# Fitting an antibody to a DUF3253 domain

An arginine-rich surface poses an awkward chemical problem. Its charged tips invite salt bridges and hydrogen bonds, but they are already comfortable in water, and a binder must make up for the water it displaces. The target here, a DUF3253 domain-containing protein from Dothideomycetidae, presented such a surface, mixed with small polar residues and a few hydrophobic ones.

Target sequence: MDEGARNTVEEHLRDFLAKREPPKTLCPSEVARALSAEELNSLGHANWRDAMPSIREVAWRLRAEGVCEVMQKGNPVPQNIHLEDITGPIRLRRPT

Starting antibody Fv: VH: EVQLVQSGAEVKKPGASVKVSCKASGYTFTEYYIHWVRQAPGQGLEWIGYIFPGDGESTYRRKFQGRVTMTADTSTSTVYMELSSLRSEDTAVYYCARGPSPSEEDHYFGYWGQGTLVTVSS VL: DVQVTQSPSSLSASVGDRVTITCRSSQSLEDSNYGNDLSWYLHKPGKAPQLLIYEASNRASGVPDRFSGSGSGTDFTLTISSLQPEDFATYYCQQLYRNIYTFGQGTKVEIK

Structure prediction before any mutation:
């Protein structure tokens, strides 16, 4: 994923985080579904489902920057858990 | 076995509110969306909205915004849909349905409650 | 909001007939990334709706192979290759678009 595509995903993700008041969370798929066809093409994806790995990459970077929390089953994922090690559904939330 | 069991039929007057329950079992309640869909007599299916029981986040179709509230009680694995300011056109069978988990890419309703008839009459 | 229009609104058919129902979305071509987010349901009076097809063409578990779905983008088709007595029902398509779920108006399949 190139830098311009990463910035597009980040803009959408930050917008969702700004609108979603804690303790409420958002699903990464909400971000993917907000992408236009033009934005998906610039990411090299045919549909929003193909963008899901890209959304998770950006979420992990923003988590490392303190911009969001990654949640599983209602709890923050420990900081020592990396993207390649996570399994199962996640939710995203602004830090409290 | 996944089950969604809804509360019984309701008769209401115009202007009142109704609260329909949907008790879930056979899966992890907080990991799946619950949707509400209704069918008025002689009409097709109409999507109302959904709730994610894990955090209470909900989304409603615009025409219901301001009149519908969905809540979840994780201790009883039960979702509630409350519709206020009832009108005669709100007479319908109301269904809850389990949607996908947030990480799943499929967006279909494989499991449905039995339906709850709400009748709004003067 | 996206509108989803089914055709026909009703039809009469006999057991053994091939039945075709179409579903058309009003979504713009610029948003074709939602082209596979369409499902088909069967609904009989007094019963909950039953999922038949998801992601445009995949049969749900336990659905007979006489049911098939096709299409993408804005135009979708449900086909029943040989209508059976239990298939007389109302059929709905449903599209997910930008987190909003929209049902078609339904197609009632009646015995001739």

All structures and outcomes described here were computed, with designs judged at the predicted interface, and none was measured. HC and LC mark the antibody's heavy and light chains, each numbered sequentially. Every mutant was made from the best design so far and compared with it.

Mutant 1. LC E30Y put an aromatic ring in place of a CDR-L1 glutamate that only grazed target A37. The edit was predicted to be strongly affinity-reducing. The mutant could not be placed reliably on the target, and so slight an original contact does not explain so large a loss.

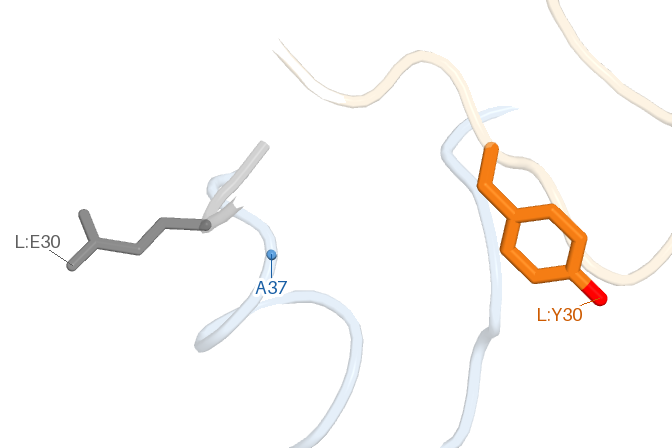
LC E30Y beside target A37, with the old side chain in gray, the new one in orange and the target in blue. Dashes in these pictures mark polar contacts in a single prediction; only those that persist from model to model count as bonds in the text.

Mutant 2. HC F52Q replaced a CDR-H2 phenylalanine that lay against target R91. Per the model, it probably impaired recognition of the target. No dependable binding geometry emerged. A ring offers arginine a flat surface to rest on, which a flexible, neutral amide may have failed to replace.

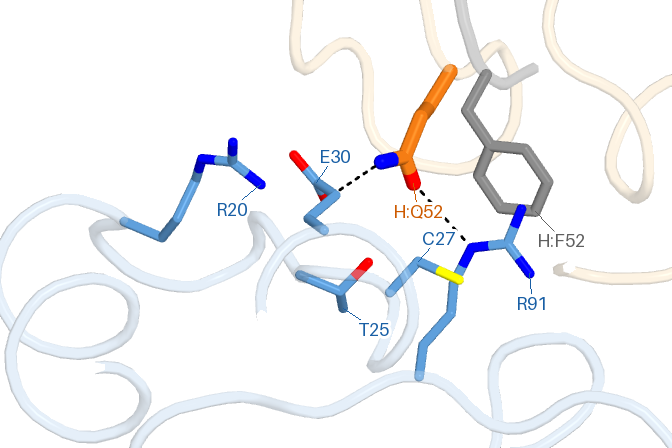
HC F52Q with target T25, C27, E30 and R91.

Mutant 3. HC D55L changed a CDR-H2 aspartate that touched target K24 and T25, hydrogen-bonded to T25's side chain and backbone, and formed a salt bridge with target R91. The edit was computed to be very unfavorable for binding. The complex became uncertain, plausibly because leucine can make none of those polar interactions.

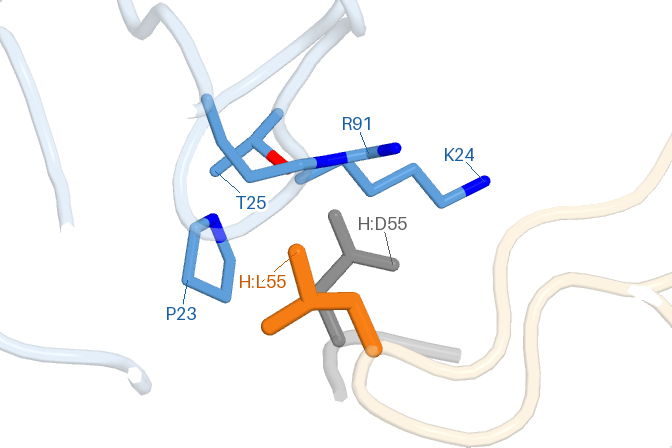
HC D55L with target K24, T25 and R91.

Mutant 4. HC E57M substituted methionine for a CDR-H2 glutamate that leaned on target R20 and paired with its charge. Predicted affinity fell sharply, and the model found no convincing arrangement. Keeping a long side chain beside the arginine without the complementary charge may have been the problem.

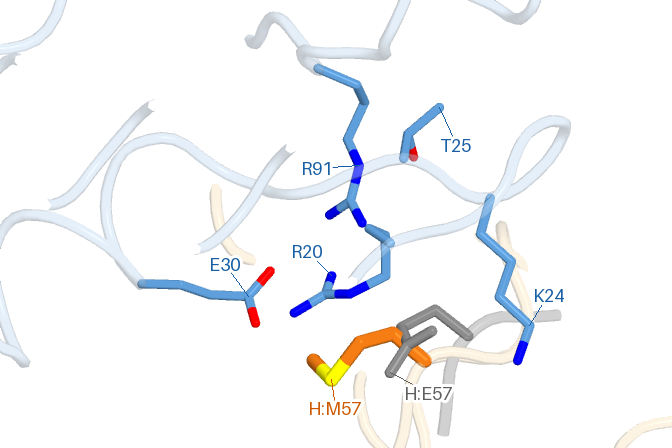
HC E57M with target R20, K24 and T25.

Mutant 5. LC N33M exchanged a CDR-L1 asparagine resting against target L40 for a more hydrophobic residue. According to the model, recognition probably suffered. Methionine beside leucine looks chemically reasonable, but without a trustworthy structure the cause stayed unclear. The starting design remained the best so far.

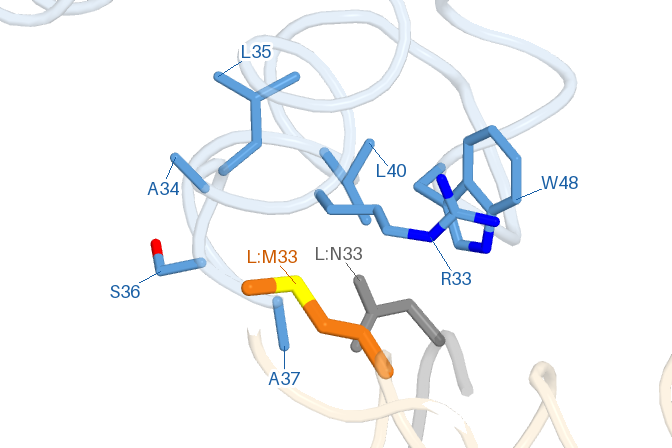
LC N33M with target A37, L40 and W48.

Mutant 6. HC G54L added a side chain at a CDR-H2 glycine with no consistent target contact. It was predicted to be highly favorable for binding and was carried forward. The leucine packed against target K73, and covering lysine's hydrocarbon stem probably helped. The light chain shifted too: LC Y34 took over target L40 from LC N33 and lost its hydrogen bond to the target R33 backbone, while LC N33 bonded to the target A46 backbone and LC N99 met target E30.

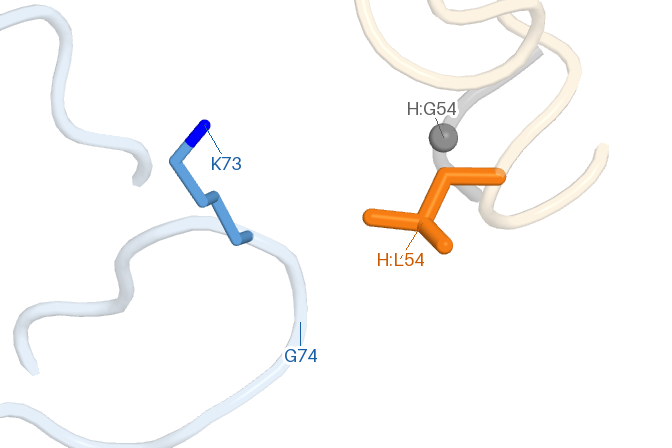
HC G54L with target K73 and G74.

Mutant 7. HC E57A trimmed the glutamate paired with target R20 to a methyl group. The prediction was affinity-enhancing, and the edit joined HC G54L in the best design so far. Alanine still touched R20, while new hydrogen bonds linked HC T59 to target R20 and HC Y50 to target E30. A short residue may have made room for these neighbors, as methionine, tried on the starting design, presumably had not.

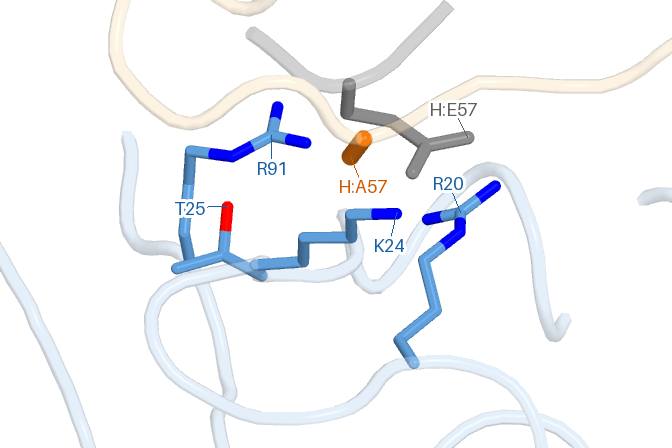
HC E57A with target R20, K24 and T25.

Mutant 8. LC L96I moved the branch point of a CDR-L3 leucine lying against target R33. Per the model, it probably left recognition intact, and it was not kept. Isoleucine made the same contact, suggesting that either shape served, and LC Y34 regained a contact with target L40.

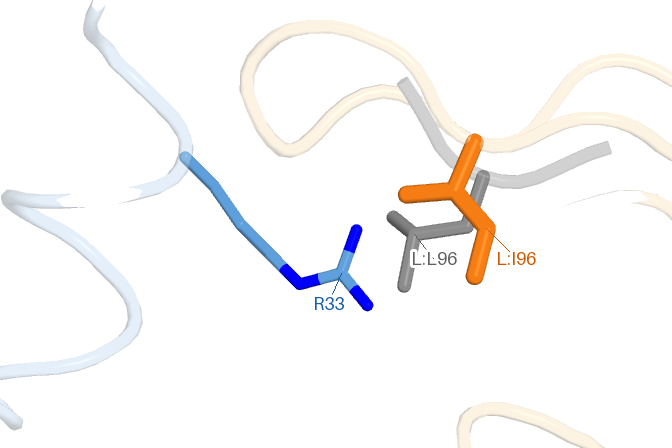
LC L96I beside target R33.

Mutant 9. HC F52E put an acid where the phenylalanine ring met target R91. It was modelled as unfavorable for binding. Glutamate formed a salt bridge with R91, but HC Y33 lost its hydrogen bond to that arginine. The charge pair, even with new contacts from HC P102, apparently did not repay the loss of both ring and bond.

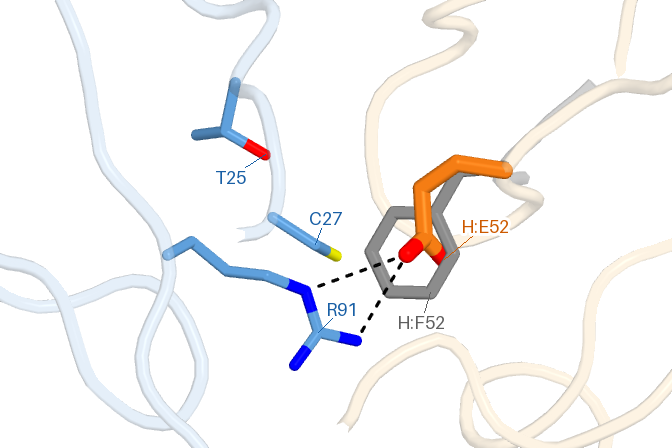
HC F52E with target T25, C27 and R91.

Mutant 10. HC F52D replaced the same ring on target R91 with a shorter acid. This was predicted to be affinity-neutral, so phenylalanine stayed. Aspartate also gained the salt bridge at the expense of the HC Y33 bond, but now HC L54 and the backbone of HC T30 engaged R91 too. That support may explain why it broke even where glutamate had not.

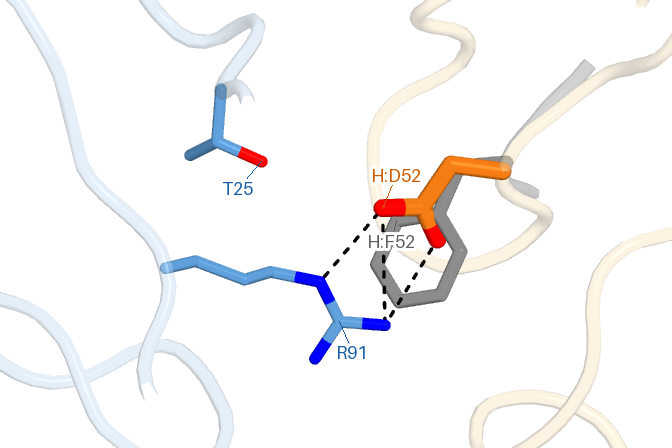
HC F52D with target T25 and R91.

Mutant 11. LC L96D introduced a negative charge in place of the leucine touching target R33. The model suggested that recognition was about unchanged, and leucine was retained. Aspartate formed a salt bridge with R33, and LC Y101 added a hydrogen bond to it. The cost of stripping water from the charges may have cancelled those gains.

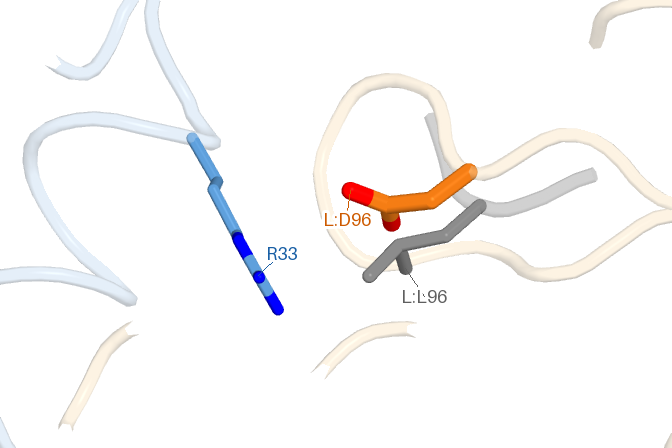
LC L96D beside target R33.

Mutant 12. HC D55G removed the side chain that touched target K24 and hydrogen-bonded to target T25. It was computed to be strongly unfavorable for binding, with no reliable placement of the antibody. The aspartate's salt bridge to target R91 was already absent from the best design so far, so this loss and the one with leucine both pointed to its hold on T25.

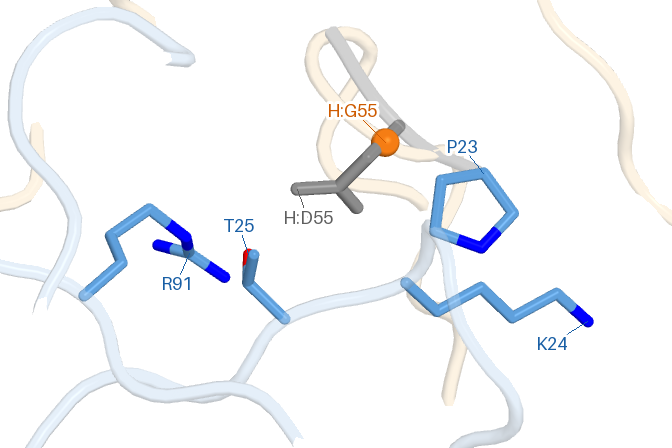
HC D55G with target P23, K24, T25 and R91.

Mutant 13. HC F52R swapped the ring resting on target R91 for an arginine. The predicted effect was a large reduction in affinity. No well-defined complex resulted, and repulsion between the two positive charges was a likely reason.

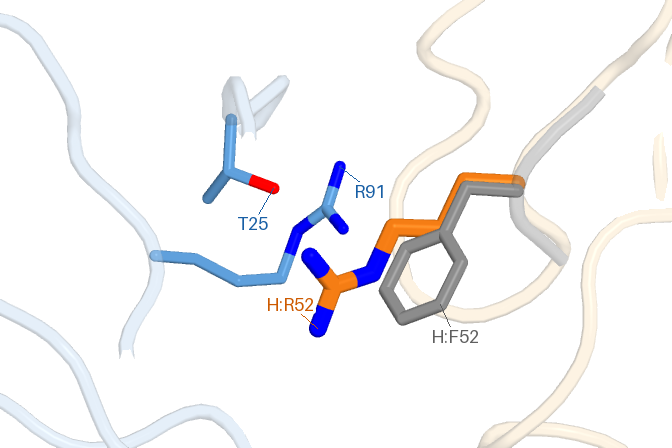
HC F52R with target T25 and R91.

Mutant 14. HC P102L replaced a CDR-H3 proline that just brushed target P89. Per the model, recognition probably stayed much the same, and the edit was set aside. Leucine made fuller contact with P89, and HC E104 gained a hydrogen bond to target S29. Losing proline's rigidity may have offset both.

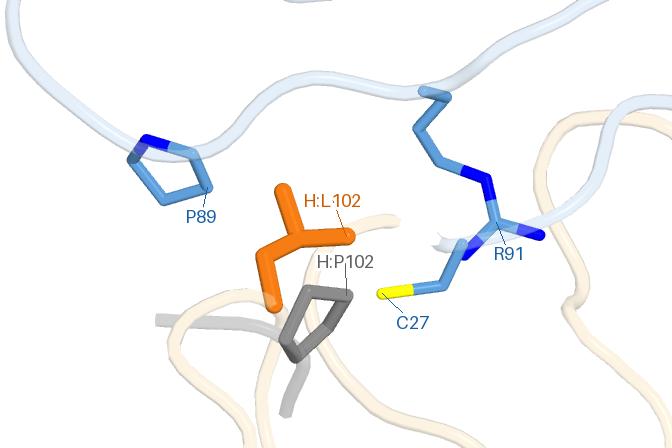
HC P102L with target C27, P89 and R91.

Mutant 15. HC Y33P changed a CDR-H1 tyrosine that hydrogen-bonded to target R91. It was predicted to be neutral for binding and was not adopted. Proline made no lasting target contact, though LC Y34 picked up target L40. The tyrosine's bond seemed to contribute little by itself.

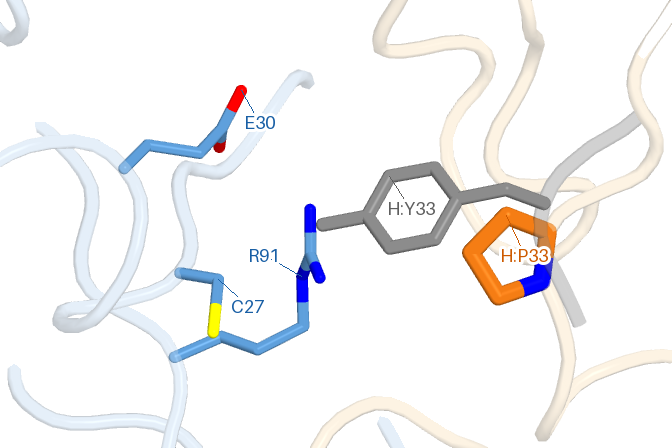
HC Y33P with target C27, E30 and R91.

Mutant 16. HC E105T placed threonine at a CDR-H3 glutamate in marginal contact with target W48. The edit was computed to be affinity-enhancing and entered the best design so far. Threonine hydrogen-bonded to target S29 and R33, bonded to S29 through its backbone as well, and lay against target E30. HC Y33 also reached target C27, and the HC S103 backbone bonded to target R91. A compact, neutral hydroxyl probably suited this spot, where glutamate would have faced another acid.

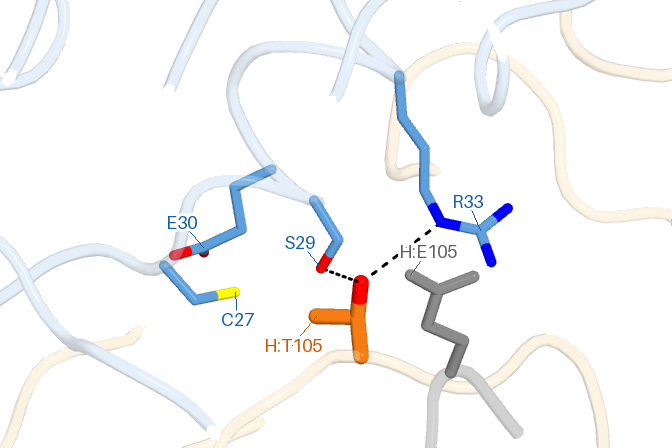
HC E105T with target C27, S29, E30 and R33.

Mutant 17. LC N33Y enlarged an asparagine that by now shared a backbone-to-backbone hydrogen bond with target W48. In the model it probably left recognition as it was, and asparagine stayed. Tyrosine preserved that bond, spread across target A37, L40, N41, A46 and N47, and hydrogen-bonded to N41. These contacts explain neither the lack of benefit nor why methionine had fared worse in the starting design.

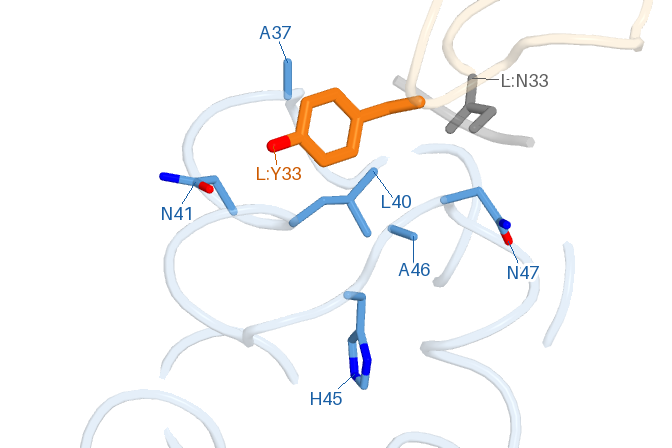
LC N33Y with target A37, L40, N41, A46 and N47.

Mutant 18. LC D31E lengthened a CDR-L1 aspartate that had no stable contact with the target. It was modelled as neutral for binding and was not kept. Glutamate found no partner either, although LC N99 gained contact with target R33. Keeping the same charge at an unengaged position probably changed little.

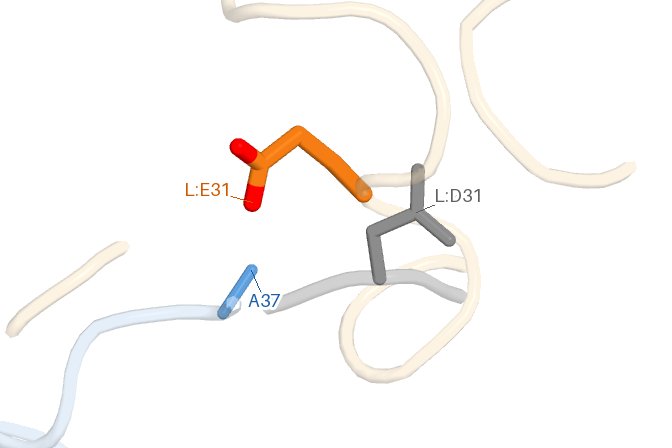
LC D31E near target A37.

The best design overall combined HC G54L, HC E57A and HC E105T. It had a confidently modelled interface and was predicted to bind far better than the starting antibody.

Final design: VH: EVQLVQSGAEVKKPGASVKVSCKASGYTFTEYYIHWVRQAPGQGLEWIGYIFPLDGASTYRRKFQGRVTMTADTSTSTVYMELSSLRSEDTAVYYCARGPSPSETDHYFGYWGQGTLVTVSS VL: DVQVTQSPSSLSASVGDRVTITCRSSQSLEDSNYGNDLSWYLHKPGKAPQLLIYEASNRASGVPDRFSGSGSGTDFTLTISSLQPEDFATYYCQQLYRNIYTFGQGTKVEIK

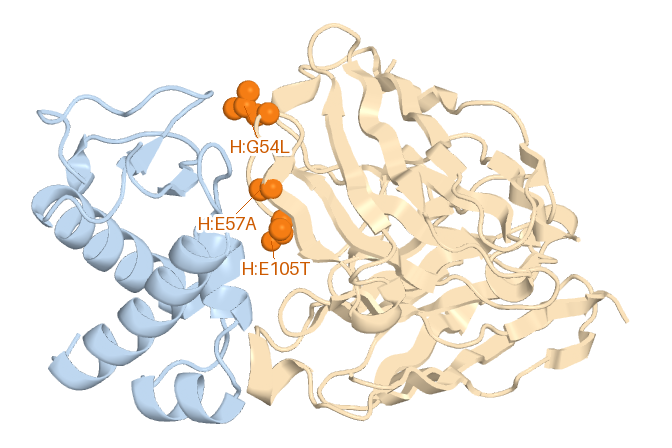
The whole final complex, with the target in pale blue, the antibody in pale orange and the side chains from HC G54L, E57A and E105T as orange spheres.

Against this target, the predictions favored a CDR-H2 with aspartate at HC 55 to hydrogen-bond to target T25, leucine at HC 54 near target K73, and a small residue at HC 57 beside target R20. At HC 52, facing target R91, phenylalanine and aspartate served about equally. In CDR-H3, they favored threonine at HC 105, bridging target S29 and R33. The light chain completed the interface around target R33 and W48, with LC D37 engaging both and LC 96 accepting leucine, isoleucine or aspartate.

The predictions argued against losing HC D55, placing glutamine, glutamate or especially arginine at HC 52, using methionine at HC 57 or LC 33, and putting tyrosine at LC 30. Despite all the target's arginines, new salt bridges brought no predicted gain. The model preferred well-placed hydrogen bonds and side chains sized to their surroundings.